The target is a DUF924 domain-containing protein from Pseudomonadota: MQAPARWASSSSRRRRRRPSRAAPARRRRAERSPVPESPRSVLEFWFGDAPGRRTRAWWFTKNARHDRTIAERYTELVETALVGGLSGWGDCSDSALARILVLDQFPRNIYRGSARAFAGDALALAEALTLIDGGGLHRLAPVQQVFVLLPLEHAEDLVLQQQSVTLFEALAAEQPAFGHFFDYARRHHDVIRRFGRFPHRNLVLGRRSSRAESAFLARPGSGF

The starting design is a 63-residue minibinder: LKEKLRYLQNYEKNLQKGIRDNDEKYKSGKISKETYKLIKKALVKALKDNREGQKEVRRLMAQ

Co-folded model of the target and the binder:
């Protein structure tokens, strides 16, 4: 994650995906069985075949092609997860991470600019904290650990923000190239310490900004 | 505004589900009491904020 946590956690200008479908494709539904997605297929999509320490640039930039790919492939899986499905994916570190991605990351790609981008955050947070509490974080590759921690960074709670900062600090100490993840965790913590919430979410969440929040939002970089 | 309210109502349902799932994980011994409390506090706060957001949107719709 380069710098802007806003696109790790925030909206984009991607269109709602629903169905600018080409005319003839309708007939093929009856002849095709979808291959079910699995924790493995989600992880292979997001990290590639050999996850390690390397980040992928498309995670950290708004990219309409990647957003469309995610929307086309994963919208049904995301909607299942958003109503509490995929609960069996929490049985090991890999499957828990896959569920976290579906709840925390994919909605941000699919539903940019909408409250629905955040609809999975509560369940993603619970899955992440359950995994951390059970000691499963260290079973994951360093770059995979980043995505377990992002739900904590996305939480509008100061104690969870401090936990996020502590865990990203430890990760960056082991992985010096990850210093920017630690920097963004501290920036998120500072915003929550100051306001108790993320002001850049107020509009889509129906929350009235205070005068201090409005002044903050007028500054460059307030949405990370 | 009607569309924003619908999204906020759906988000409320997700927060309520998260609270129930957290309770179940604690009752089944899958998480510690400390982790349970952290999740519960965060979700209850988010639910309160969501309900205030719904009130504000309804106020704007009544103008």
């Amino acid at each position: 994650m380069q710098a802007p946590a806003r696109w790790a956690s925030s909206s984009s200008r991607r269109r709602r995906r629903r169905p600018s479908r080409a005319a003839p494709a309708r007939r093929r539904r009856a002849e095709r069985s979808p291959v079910p997605e699995s924790p493995r297929s989600v992880l292979e999509f997001w990290f590639g075949d050999a996850p390690g320490r390397r980040t992928r640039a498309w995670w950290f930039t708004k990219n309409a092609r990647h957003d469309r790919t995610i929307a086309e492939r994963y919208t049904e899986l995301v909607e299942t997860a958003l109503v509490g499905g995929l609960s069996g994916w929490g049985d090991c570190s890999d499957s828990a991470l896959a569920r976290i991605l579906v709840l925390d990351q994919f909605p941000r790609n699919i539903y940019r600019g909408s409250a629905r981008a955040f609809a999975g955050d509560a369940l993603a947070l619970a899955e992440a904290l359950t995994l951390i509490d059970g000691g499963g974080l260290h079973r994951l590759a360093p770059v995979q650990q980043v995505f377990v921690l992002l739900p904590l960074e996305h939480a509008e709670d100061l104690v969870l923000q401090q936990q996020s900062v502590t865990l990203f600090e430890a990760l960056a100490a082991e992985q010096p190239a990850f210093g920017h993840f630690f920097d963004y965790a501290r920036r998120h913590h500072d915003v929550i310490r100051r306001f108790g919430r993320f002001p850049h979410r107020n509009l889509v969440l129906g929350r009235r900004s205070s005068r201090a929040e409005s002044a903050f939002l007028a500054r460059p970089g307030s949405g990370f | 505004l009607k569309e924003k309210l619908r999204y906020l109502q759906n988000y409320e349902k997700n927060l309520q589900k998260g609270i129930r799932d957290n309770d179940e994980k604690y009752k089944s011994g899958k998480i510690s009491k400390e982790t349970y409390k952290l999740i519960k506090k965060a979700l209850v706060k988010a639910l309160k904020d969501n309900r205030e957001g719904q009130k504000e949107v309804r106020r704007l719709m009544a103008q």

The binder is two helices joined by a loop. Its first helix lies along target residues including S114, A119, L123 and L205, its loop meets T130 and D133, and its second helix covers A126, L129, D157 and L160. All structures here are computed rather than measured, as is each mutation's effect on binding. Every variant is built on, and compared with, the best design so far, called the template.

## I39W+K41Y

On the binder's second helix, I39 rests against target A126 and L129, while K41 forms a salt bridge with target D157. The variant is predicted to bind far worse, and no reliable pose emerges. Tryptophan's bulk or the lost charge pair could be responsible.

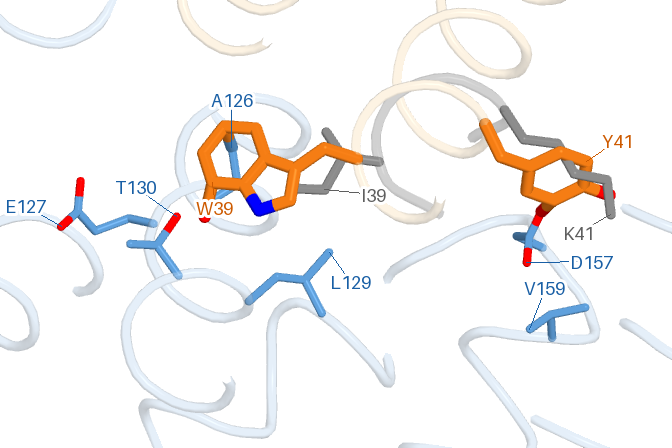
I39W+K41Y near target A126, L129 and D157, with old side chains gray, new ones orange and target residues blue. Only one of the repeated predictions is pictured each time, with dashes for its possible hydrogen bonds; only those that persist from model to model count as bonds in the text.

## T35M+K45Y

Binder T35 touches target L129, and K45 hydrogen-bonds to the backbone of target G196. Predicted binding is sharply reduced. Without a dependable pose, the cause cannot be traced to either mutation.

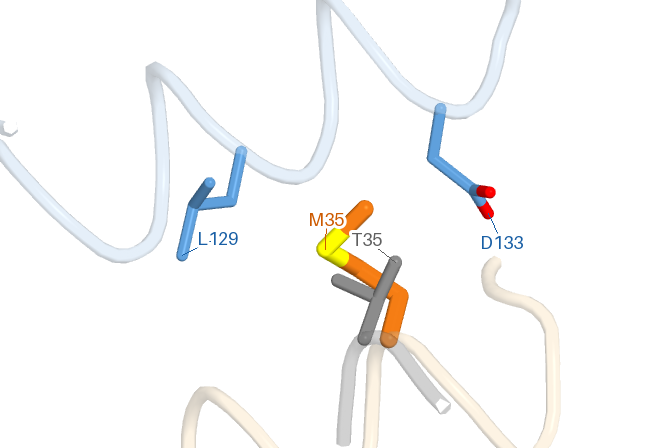
T35M beside target L129 and D133.

## I39T

A smaller, polar threonine replaces the isoleucine lying on target A126 and L129. Predicted binding is essentially unchanged, and the template stays. T39 reaches only A126, suggesting that its contact with L129 is dispensable.

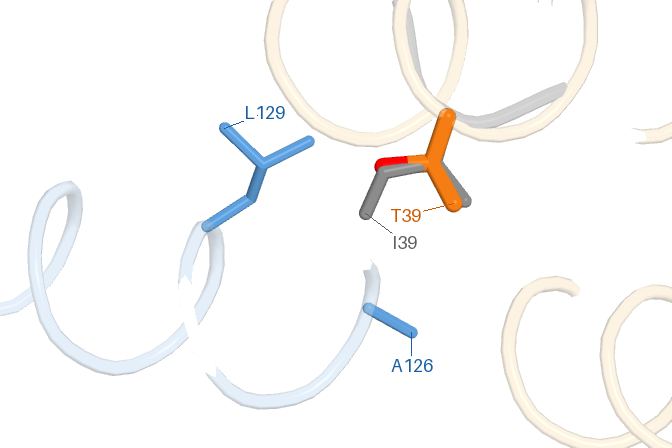
I39T with target A126 and L129.

## I39V+K45V

Valines replace I39, over target A126 and L129, and K45, the partner of target G196. The modelled interface holds about level, so neither is kept. V39 retains both contacts, while V45 has no lasting partner, so the lysine's hydrogen bond probably matters little.

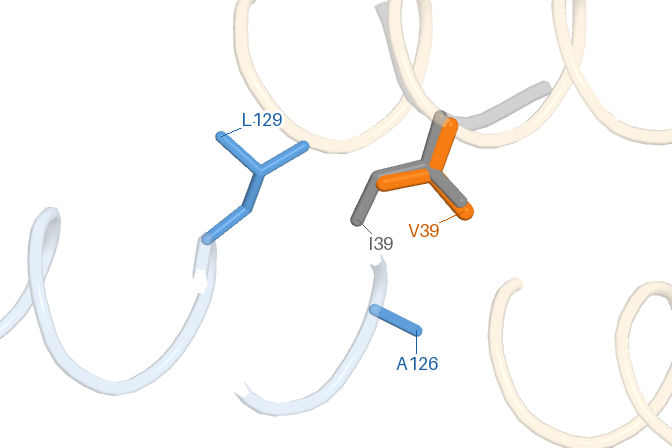
I39V facing target A126 and L129.

## K30M+I39Y

Loop residue K30 only grazes target T130 and D133, while I39 sits on A126 and L129. This pair is predicted to destabilize the complex severely, leaving its arrangement uncertain. Position 39 seems to accept small side chains but not aromatic rings, although both aromatics come with a second mutation.

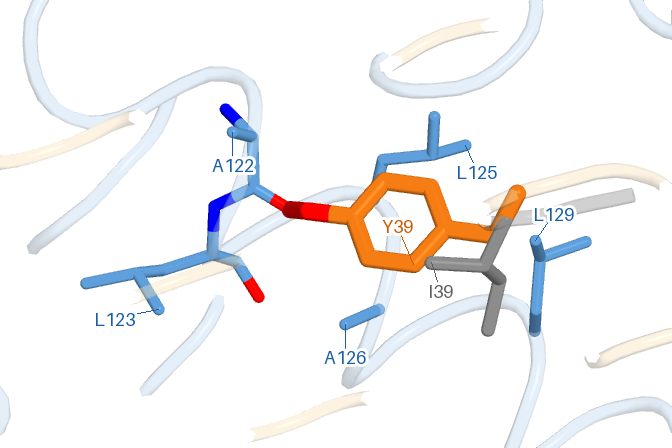
I39Y among target A122, A126 and L129.

## Y7W+T35Q

Binder Y7 leans on target S114, and T35 on target L129. With both enlarged, the modelled interface deteriorates badly. There is no trustworthy pose to explain why.

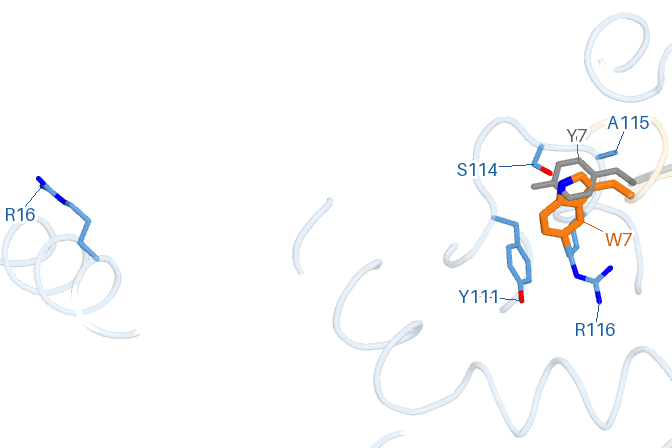
Y7W near target Y111, S114 and R116.

## T35L+G53E

T35 adjoins target L129, and G53 just brushes target L205 and G206. The variant is predicted to bind much worse and cannot be placed with confidence. Leucine may fit poorly in threonine's space, but adding a charged side chain at 53 could also hurt.

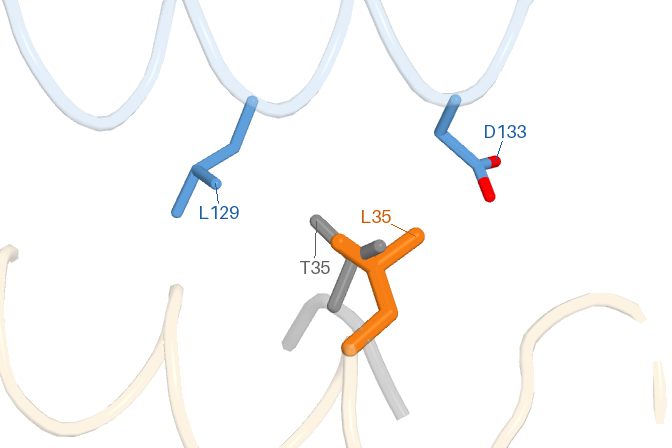
T35L alongside target L129 and D133.

## K25L+T35D

Binder K25 pairs with target E127, hydrogen-bonds to T130 and sits near the like-charged R99, while binder T35 contacts target L129. Predicted binding is greatly reduced, again with no reliable pose. Every replacement of T35 has now accompanied a large loss, which suggests that threonine suits this spot, though no variant isolates it.

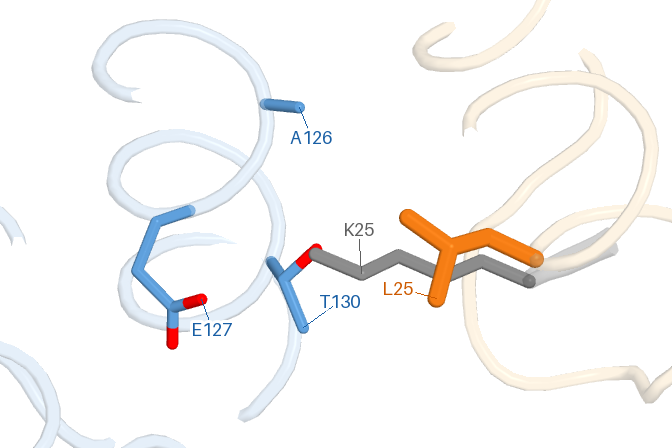
K25L near target A126, E127 and T130.

## Y11V

Y11, on the binder's first helix, lies against target F118, A119 and L205. With valine there, predicted binding is greatly improved, and this variant becomes the template.

V11 itself only skims target L82 and V83, but the binder shifts. It gives up contacts with target L203 and L205, while binder Y7 meets target R116, N10 meets target V83, and N14 leaves target A119 to hydrogen-bond with the backbone of A81. The bulky tyrosine probably kept the helix from this better position.

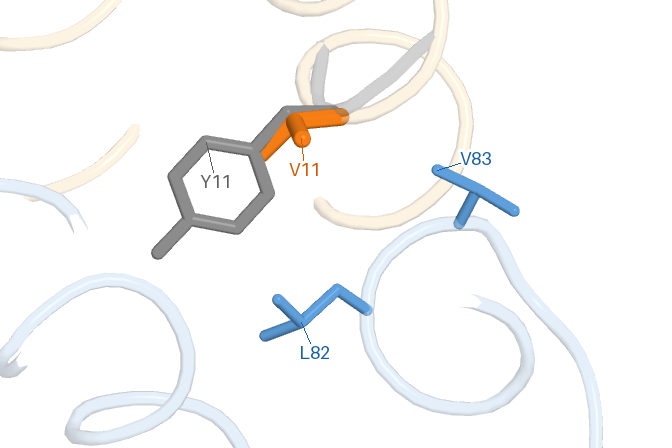
Y11V by target L82 and V83, with the old binder laid onto the new pose.

## L15K

Binder L15 makes a hydrophobic contact with target L123. Lysine is predicted to destabilize the complex strongly. It gains a hydrogen bond to the backbone of target A119, but binder N10 and N14 lose contacts with target A81, V83 and G84. A charge is probably costly against this nonpolar surface.

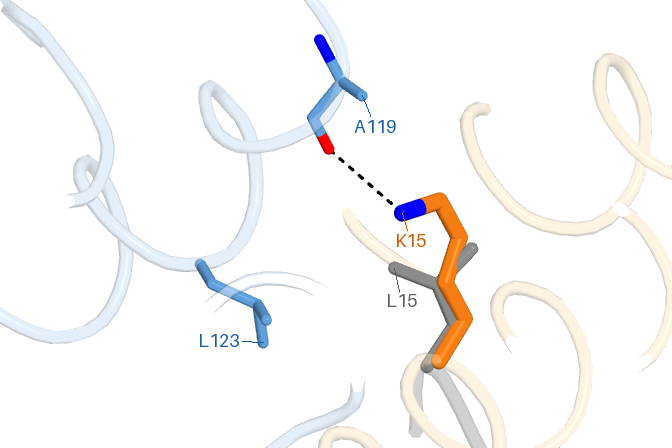
L15K with target A119 and L123.

## I31R+A42V

I31 rests on target T130, and A42 now lightly touches target A122 and L125. Predicted binding stays about the same, as does the template. R31 adds a hydrogen bond to T130 and V42 sits more snugly, but binder N14 and K25 lose hydrogen bonds, perhaps cancelling the gains.

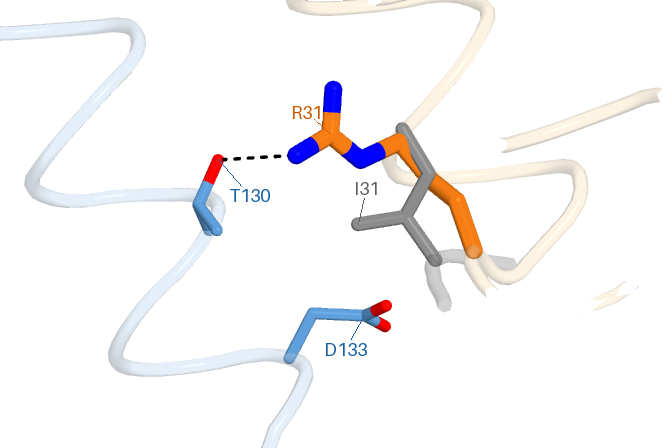
I31R beside target T130 and D133.

## N14W

N14 hydrogen-bonds to the backbone of target A81 and L82 and lies against V83 and G84. The tryptophan variant is predicted to bind far worse. Its ring touches target V83, G84 and L123 but replaces neither hydrogen bond, and may be too large so near the target's backbone.

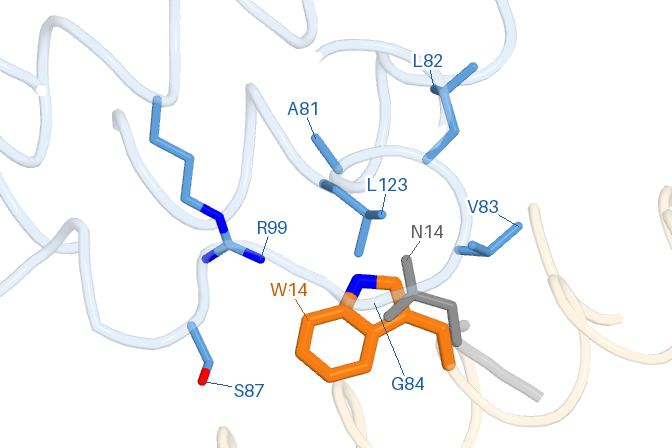
N14W among target A81, L82, V83, G84 and L123.

## N14L+K25H

Both old residues make hydrogen bonds, N14 to target A81 and L82, and K25 to target T130. The modelled interface deteriorates. L14 contacts target L82 and L123, while H25 hardly reaches T130. The new packing apparently does not repay the lost polar contacts, though either mutation could be the cause.

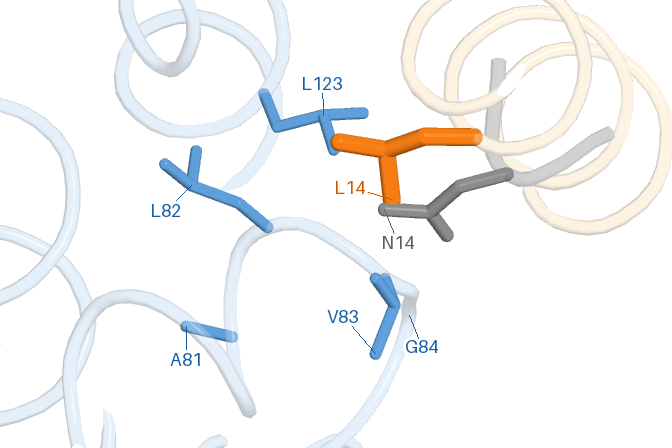
N14L near target A81, L82 and L123.

## L43M

On the second helix, L43 sits against target A122. Predicted binding is reduced with methionine. M43 touches target L123 instead, while binder L15 loses that residue and N14 loses its bond to target A81. Branched leucine may simply fit better among its neighbours.

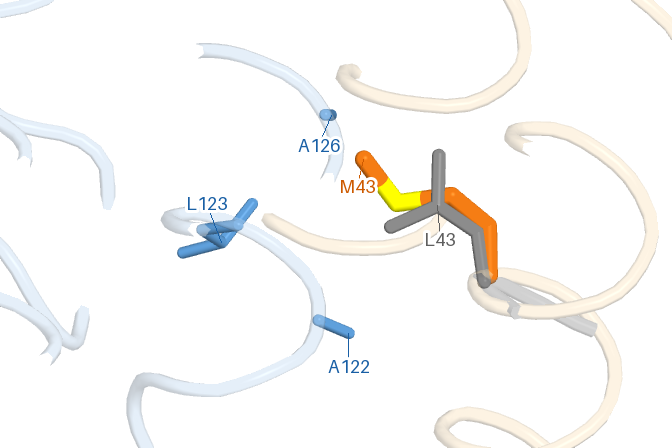
L43M facing target A122, L123 and A126.

## L15F

An aromatic ring replaces the leucine resting on target L123. There is little change in predicted binding, and the mutation is not kept. F15 preserves the contact, which, alongside L15K, suggests that nonpolar character matters more here than exact shape.

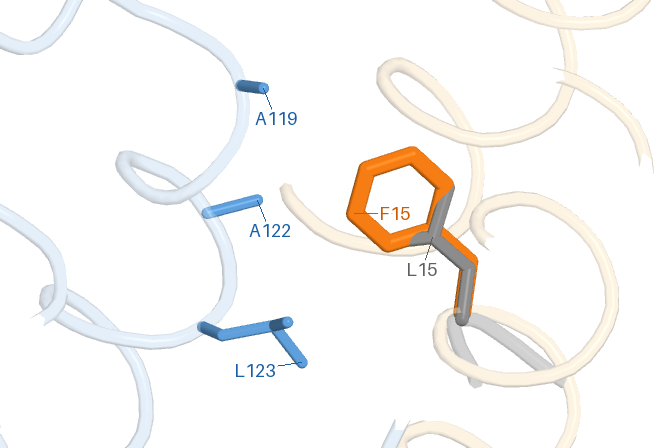
L15F beside target A119, A122 and L123.

## I31N

I31, the loop residue lying on target T130, becomes a polar asparagine. The variant is predicted to bind about as well as the template, which stays. N31 keeps the contact and adds a hydrogen bond to T130, but binder K25 loses its own, plausibly an even trade.

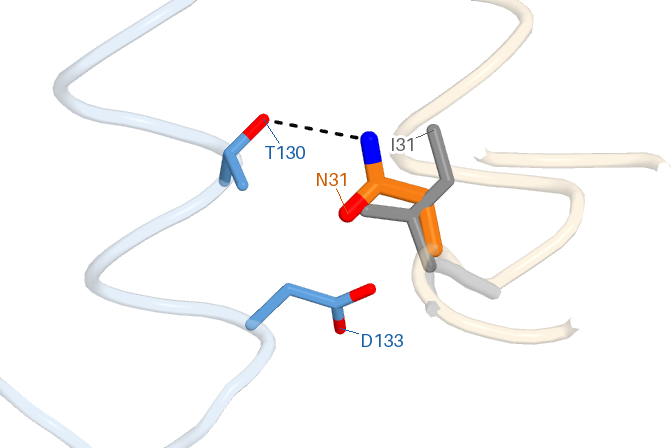
I31N with target T130 and D133.

## Y7F+N14G

Y7 touches target R116, while N14 bonds to the backbone of target A81 and L82 and contacts V83 and G84. The modelled interface improves, and both mutations join Y11V in the template.

F7 nestles among target L82, Y111, R116 and A119. G14 makes only glancing contact, but binder V11 now settles on target L82, and K17 hydrogen-bonds to the backbone of target G84. Losing the hydroxyl may help bury the ring, and glycine may let the helix approach more closely, but their contributions cannot be separated.

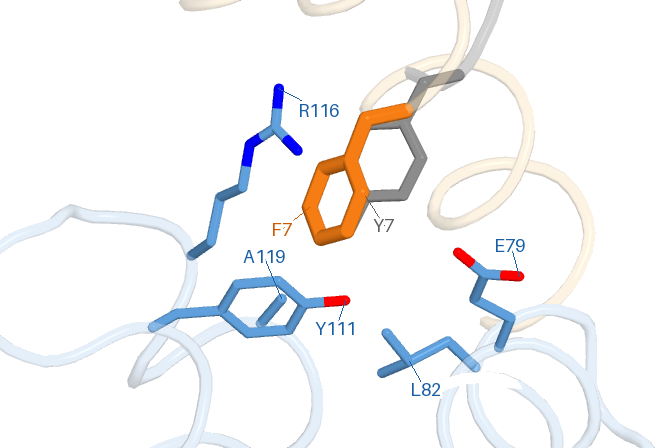
Y7F among target L82, Y111, R116 and A119.

## I31N on the new template

I31 still rests on target T130 when asparagine is tried again. Predicted binding is effectively unchanged, so isoleucine remains. Binder N31 hydrogen-bonds to T130 and K30 moves against it while K25 lets go, which again looks like an exchange of partners.

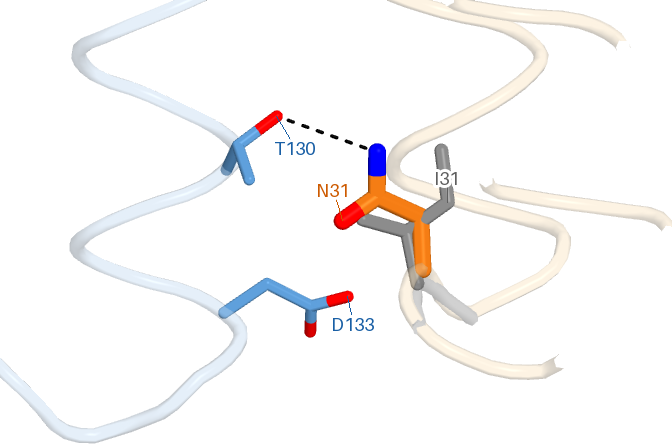
I31N next to target T130 and D133.

## What the predictions favor

The best design carries Y7F+Y11V+N14G: LKEKLRFLQNVEKGLQKGIRDNDEKYKSGKISKETYKLIKKALVKALKDNREGQKEVRRLMAQ

It has a confidently modelled interface and is predicted to bind far better than the starting design.

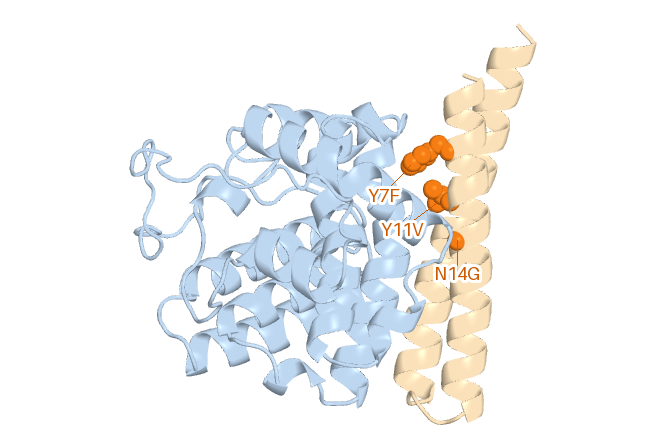
The whole final complex, with the target pale blue, the binder pale orange and side chains that differ from the start as orange spheres.

On the binder's first helix, the predictions favor compact valine over tyrosine at 11, the clearest single gain. They also favor phenylalanine at 7, tucked among target L82, Y111, R116 and A119, together with glycine at 14. Binder N10 and K17 then engage target V83, G84 and S87. Position 15 accepts leucine or phenylalanine.

In the loop and second helix, the favored design keeps S32 and T35 hydrogen-bonded to target D133, and K41 paired with target D157. Its hydrophobic contacts come from L38 on target L160, I39 on target A126 and L129, and L43 on target A122 and L123. Position 39 tolerates valine or threonine, and position 31 accepts polar residues, though their hydrogen bonds to target T130 bring no predicted gain.

The predictions argue against tryptophan at 14, lysine at 15 and methionine at 43. Less firmly, because these changes come only in pairs, they also argue against leucine at 14, aromatics at 39 and replacing T35.